The target is a bacterial phosphoheptose isomerase, with this sequence: MRDRIIDIINDSIHIKERILHEQIDNIIKAAKTIIASLKSGGKVLIFGNGGSAADAQHIAAEFVGRFQAERKALPAISLNTNTSILTALSNDYGYEIVFSRQIEALARPGDVAIGISTSGKARNVLLAMKKAKEMGLKTICLTGGSGGELLKCAGLCFIVPSAVTARIQEAHITIGHIICELVENGLIK

We start from a 67-residue minibinder: MDFRAYSDDDLRIAIQAFEIILRELYAIGRATGLDKNPEFNAVVASLNGDLEDAKRILREHEARRRQ

Co-folded model of the target and the binder:
Amino acid sequence: MRDRIIDIINDSIHIKERILHEQIDNIIKAAKTIIASLKSGGKVLIFGNGGSAADAQHIAAEFVGRFQAERKALPAISLNTNTSILTALSNDYGYEIVFSRQIEALARPGDVAIGISTSGKARNVLLAMKKAKEMGLKTICLTGGSGGELLKCAGLCFIVPSAVTARIQEAHITIGHIICELVENGLIK
Amino acid sequence: MDFRAYSDDDLRIAIQAFEIILRELYAIGRATGLDKNPEFNAVVASLNGDLEDAKRILREHEARRRQ
């Protein structure tokens, strides 16, 4: 029992080390992309399924509220939260378009779309990222494994080097928090 | 990673990213006793090395600008 717990913690820590060593350029680019969009009057739209839906809501809340510093609210929307939209779109068109339809309605050129899929294969995330790119949004994805088809349609993609969904999601929220702090610091100064 | 190729702004962002993670690892290590684990300590040492390299290079860039 104790040894298993220690192994899980160490695995998560090693993944964080790999993210810094292998993807620091992606962290820098993501932070700069979001700062530039927000300074130009854009907003952040975030979406994912299951645990990634929780991550999307979490990250959006950090922008609208605050993360580490007192500052003005920053515009961010999680596309997972309006159950009337989700159920109506799922019932009338199918769940695969539940995020892309909201991108179509709510996004403007220069906004940032953040798609979260631990497998990189979630169809509704893929369709939303394609729509975002077509509409002139900056596109950032948080993935795992091989990155899947999201690599082809996102301008920037984080690939967590793990096959274990729980480890991937831990890394995704870590990346989200790093980006929130960097963006917050870059906008205050 | 080659910090000598980074702009000053990119160095400052990278330094912040390393500091964010190291702050968390120091807290975890103290709270759990993982700071006695060789694999954990190797990770912390590796990240600290990168952080100190980035800081050193930024200081070198800033010194050249004063000339």

Every structure and effect described here is a model's prediction, and none has been checked by experiment.

We begin with A14N/I20Y/L25V, which is predicted to impair binding severely. In the parent sequence, binder A14 rests against target I24, I20 against target I178 and E181, and L25 against target I13. The variant cannot be placed reliably on the target. Added polarity, added bulk or a shortened side chain could each spoil these snug contacts.

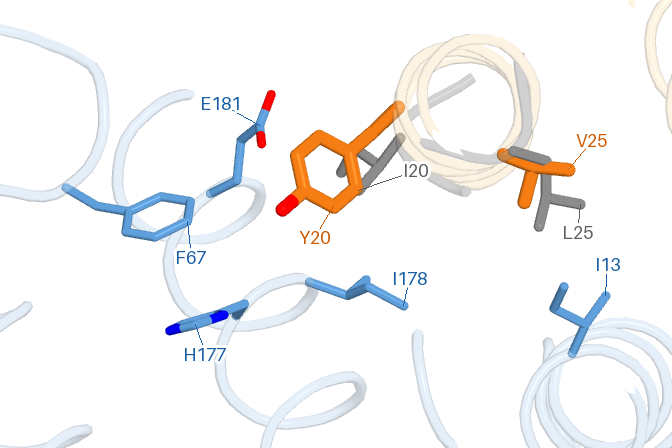
I20Y and L25V, laid onto the earlier pose near target I13, F67, H177, I178 and E181, with old side chains gray, new ones orange and target residues blue. Dashes in these pictures mark polar contacts in a single prediction; the description keeps to bonds found in a majority of the models.

With I13A/V43F/S46A, predicted affinity decreases sharply. Binder I13 normally lies against target I28, K32 and L182, while V43 touches target I13, H14 and E17, and S46 hydrogen bonds to target E17 and H21. No dependable pose remains. The alanines remove a nonpolar surface and a hydroxyl, and phenylalanine may crowd the interface, but we cannot separate these effects.

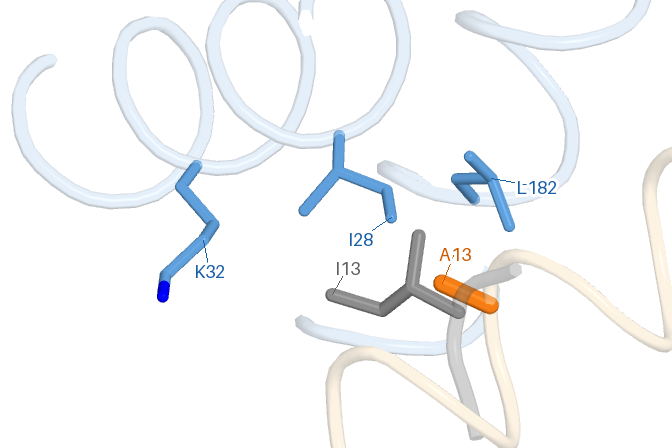
I13A beside target I28, K32 and L182.

Y6Q/I13V/F40Y is strongly disfavored by the calculation. Binder Y6 had hydrogen bonded to target D25 and leaned on target I28, and F40 had covered target I13. Again the binding position becomes uncertain. Valine trims the binder's I13 by just one carbon, though the lost ring at 6 or the new hydroxyl at 40 could equally be responsible.

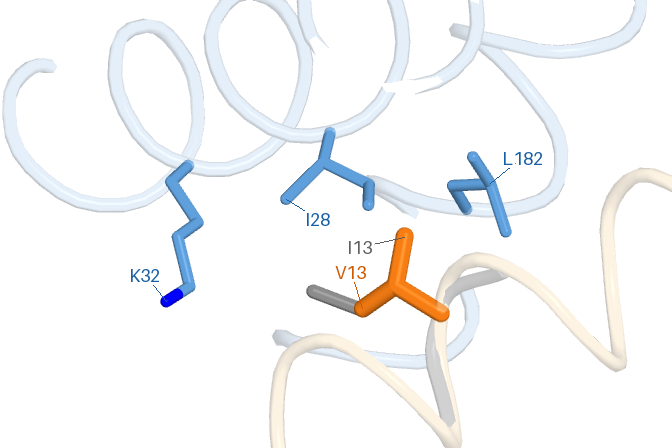
I13V with target I28, K32 and L182.

Now take D50F, which is far less likely to bind, by the model. Binder D50 forms a hydrogen bond with target H21. Phenylalanine cannot replace that bond and needs much more room, which may explain why this single change leaves no convincing complex.

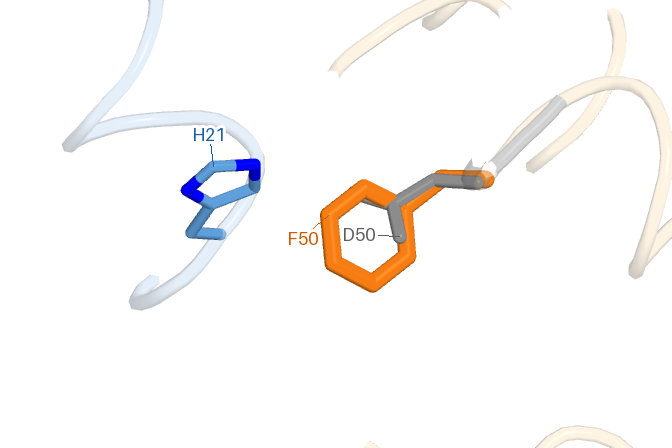
D50F next to target H21.

E39R is predicted to improve binding. The binder's glutamate, on its second helix, merely rested against target H14. Arginine instead lies along target N10 and forms a salt bridge with target D11. A positive charge probably suits this acidic stretch better than a negative one. We carry E39R forward into the parent sequence.

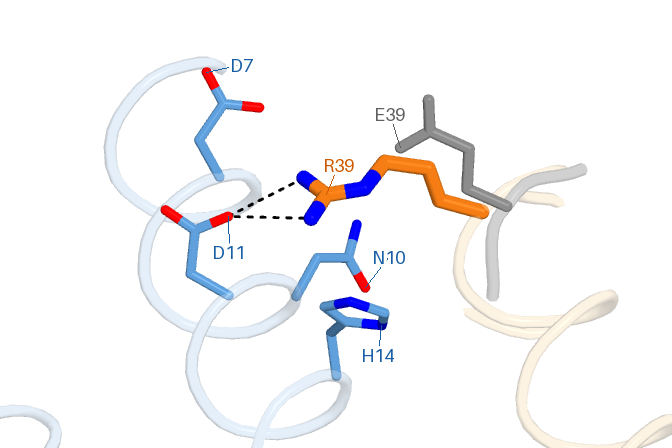
E39R among target D7, N10, D11 and H14.

I13W underperforms badly in silico. The isoleucine's fit against target I28, K32 and L182 gives way to an unresolved pose. Tryptophan is hydrophobic too, so the likely problem is size and shape. Together with the alanine and valine variants, this suggests that binder position 13 has little latitude.

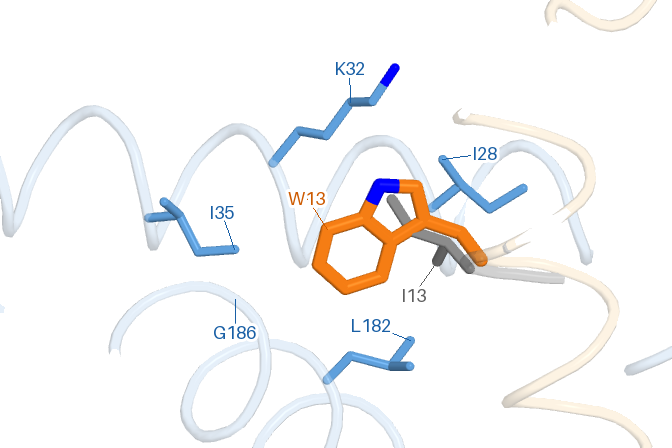
I13W amid target I28, K32, I35, L182 and G186.

Predicted affinity decreases with R23E. Binder R23, on the first helix, makes a salt bridge with target E181, whereas glutamate finds no lasting partner. Swapping an attraction for two neighboring negative charges is a plausible cause.

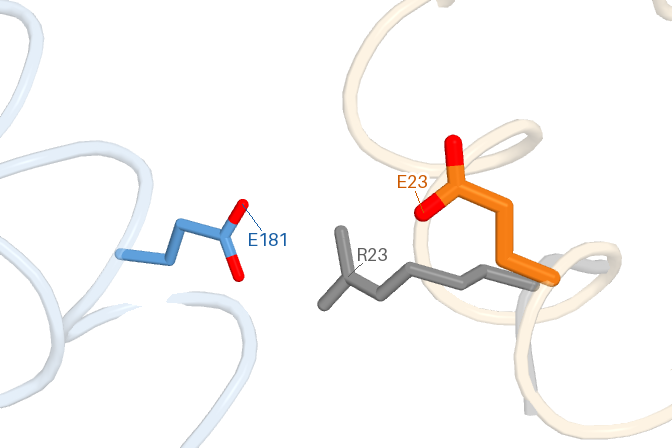
R23E and target E181.

F18Y/I21L/N37D outperforms the parent sequence in silico. Binder Y18 keeps the phenylalanine's contacts with target L20 and I24. At binder position 21, leucine still touches target L20 but trades target I178 for K16. In the binder's loop, D37 gives up the asparagine's hydrogen bond to target N10 and only grazes that residue and target I6.

The surroundings shift as well. Binder E24 gains a salt bridge with target K16, L34 settles against target I9, and R39 switches from target D11 to D7, while binder L47 loses touch with target H21. The gain may come from this overall adjustment, and no single change can claim it. All three join the parent sequence.

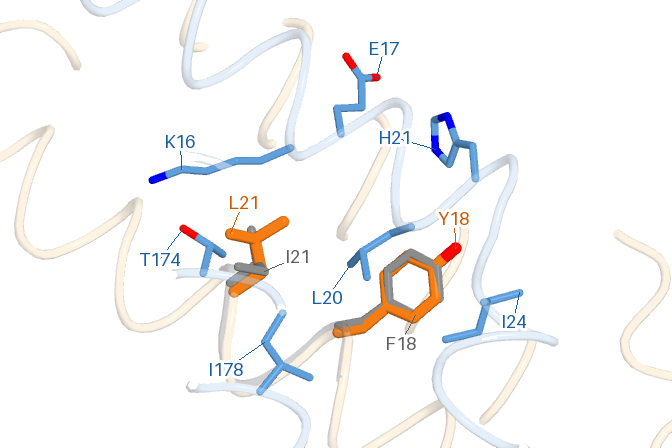
I21L and F18Y with target K16, E17, L20, H21, I24, T174 and I178.

The calculation disfavors L21F. The ring keeps the leucine's contacts with target K16 and L20 and also reaches target T174, but the salt bridge between binder E24 and target K16 disappears. Extra bulk may disturb that lysine, so touching more of the target need not help.

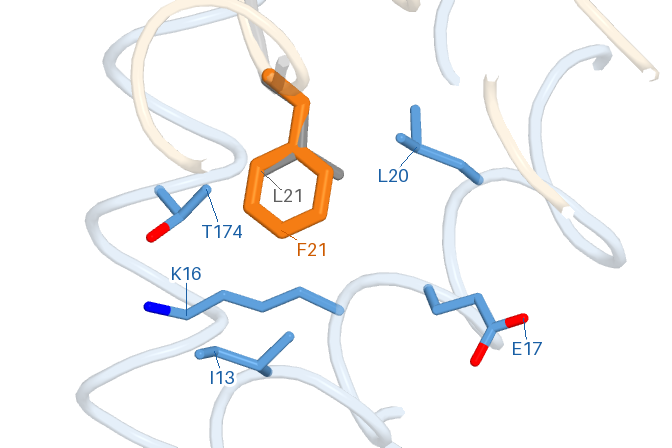
L21F among target I13, K16, E17, L20 and T174.

D10E/R23S/I28M brings a large decrease in predicted affinity. Binder E10 preserves the aspartate's contact with target I28 and its salt bridge to target K32. Binder M28 meets target I13 more fully than isoleucine did, although the faint contact with target I9 goes. Serine at 23, however, loses the bridge to target E181, and binder E24 loses its own to target K16. Those two losses are the likeliest explanation, and the first echoes R23E.

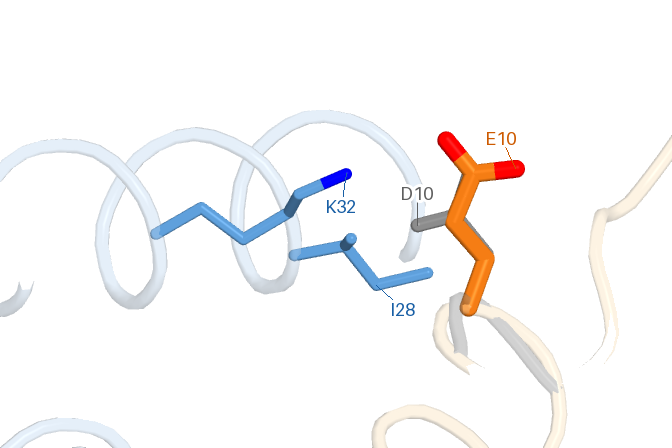
D10E beside target I28 and K32.

D37N/R39K/G49R leaves predicted affinity about the same. Binder N37 recovers its hydrogen bond to target N10. Lysine at 39 only brushes that residue and lacks the arginine's salt bridge to target D7, while position 49 stays clear of the target with either side chain. A gain and a loss may cancel here. We keep the parent sequence.

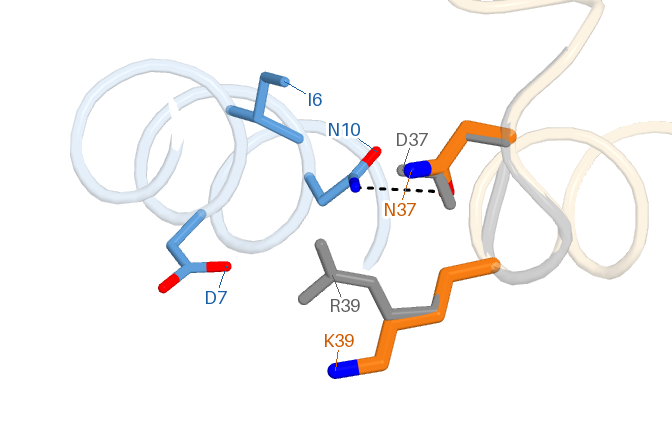
R39K and D37N near target I6, D7 and N10.

Y18K is predicted to impair binding greatly. The binder's tyrosine covered target L20 and I24, but lysine makes only a glancing contact with L20. Binder E24 also loses its bridge to target K16, and binder S46 its hydrogen bond to target H21. This hydrophobic patch seems to need a broad ring, which both phenylalanine and tyrosine supply.

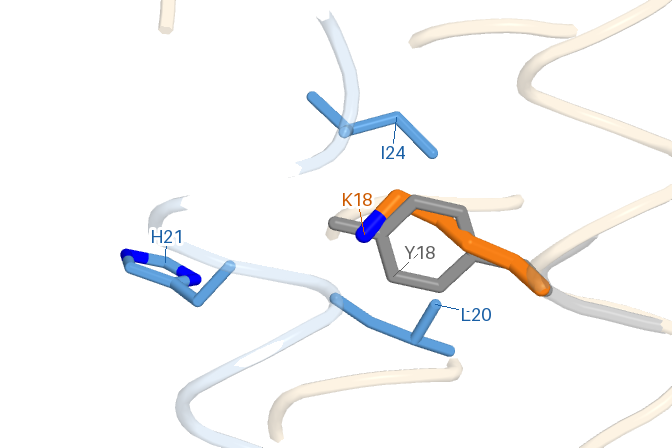
Y18K with target L20, H21 and I24.

By the model, E19Y/L21I/R39E is less likely to bind. Binder position 19 has no stable target contact before or after. Isoleucine at 21 returns from target K16 to I178 while keeping L20, and binder L47 regains target H21. Glutamate at 39 touches target N10 and hydrogen bonds to target H14, but forfeits the bridge to target D7. Two previously adopted changes are undone together, so the decline fits earlier results without isolating either.

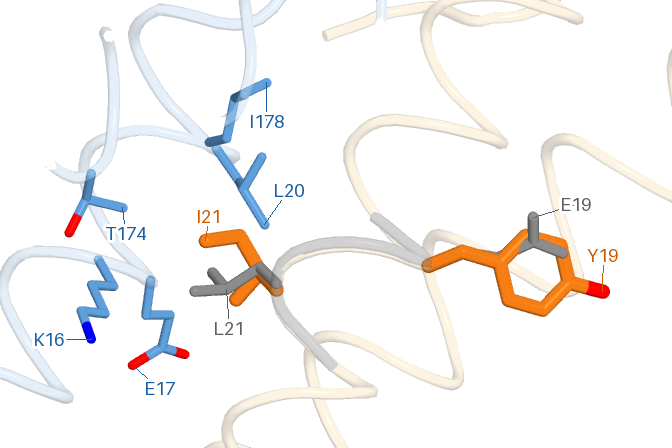
L21I and E19Y near target K16, E17, L20, T174 and I178.

A14D/R39Q/S46E falls far behind the parent sequence in silico, and the variant finds no reliable placement. Aspartate puts a charge where binder A14 met the nonpolar target I24. Glutamine removes the charge that paired with target D7. At binder position 46, a serine bonded to target E17 and H21 becomes a glutamate that could repel E17. Any of these may contribute.

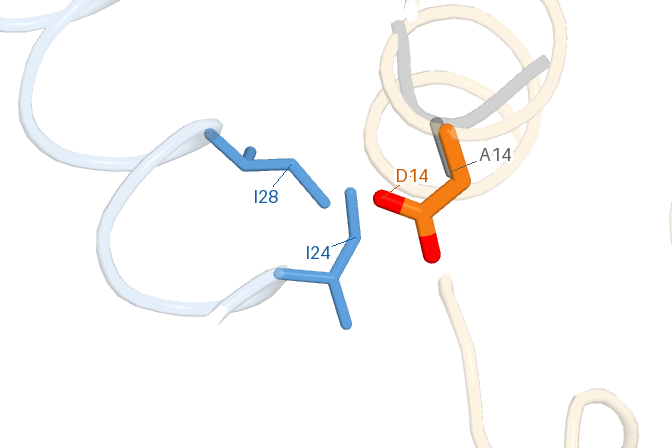
A14D, laid onto the earlier pose, beside target I24 and I28.

For A14K/L34Y/L47T, predicted affinity decreases steeply. In the parent sequence, binder A14 contacts target I24, L34 contacts target I6 and I9, and L47 contacts target E17 and L20. The model no longer settles on a pose. Every substitute for A14 has been larger and more polar, and each accompanies a heavy loss, although none has been tried alone.

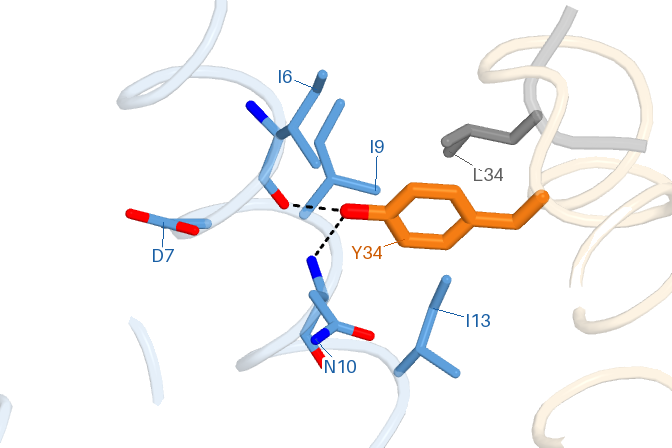
L34Y among target I6, D7, I9, N10 and I13.

D10K/L25F/F40M is heavily disfavored by the calculation. Lysine replaces the binder aspartate that paired with target K32, setting like charges side by side. Binder L25 and F40, which both lay against target I13, change shape at the same time. With no trustworthy pose, repulsion and poor packing both remain possible causes.

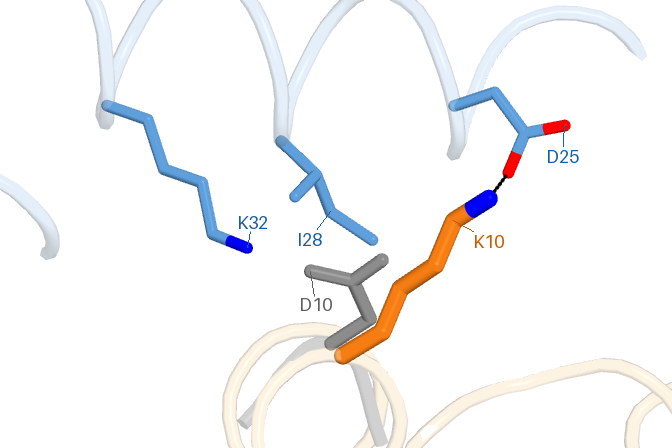
D10K near target D25, I28 and K32.

The best design overall therefore carries F18Y/I21L/N37D/E39R. It far outperforms the starting design in silico, and its interface is predicted with confidence.

Here is its sequence: MDFRAYSDDDLRIAIQAYEILLRELYAIGRATGLDKDPRFNAVVASLNGDLEDAKRILREHEARRRQ

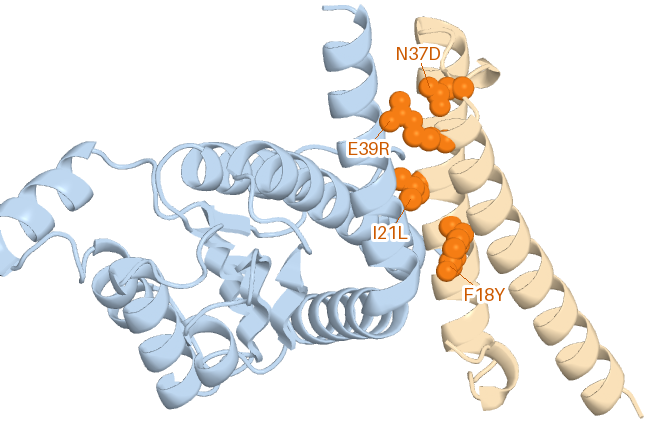
The whole final complex, with the target pale blue, the binder pale orange and side chains that differ from the start as orange spheres.

So what does this target want? The predictions favor well-fitted nonpolar side chains along its helices. The clearest cases are isoleucine at binder position 13 against target I28 and L182, an aromatic ring at 18 over target L20 and I24, and leucine rather than phenylalanine at 21. Binder A14, I20, L25, L34, F40, V43 and L47 complete that surface, though their roles were probed only in combination.

Around this surface, the predictions favor complementary polar partners: binder R23 for target E181, a positive side chain at 39 near target D7 and D11, and D50 for target H21. The best model also pairs binder D10 with target K32, E24 with target K16, and S46 with target E17 and H21. By these calculations, we should avoid oversized rings at 13, 21 and 50, charges on the hydrophobic patches, and like charges facing each other across the interface.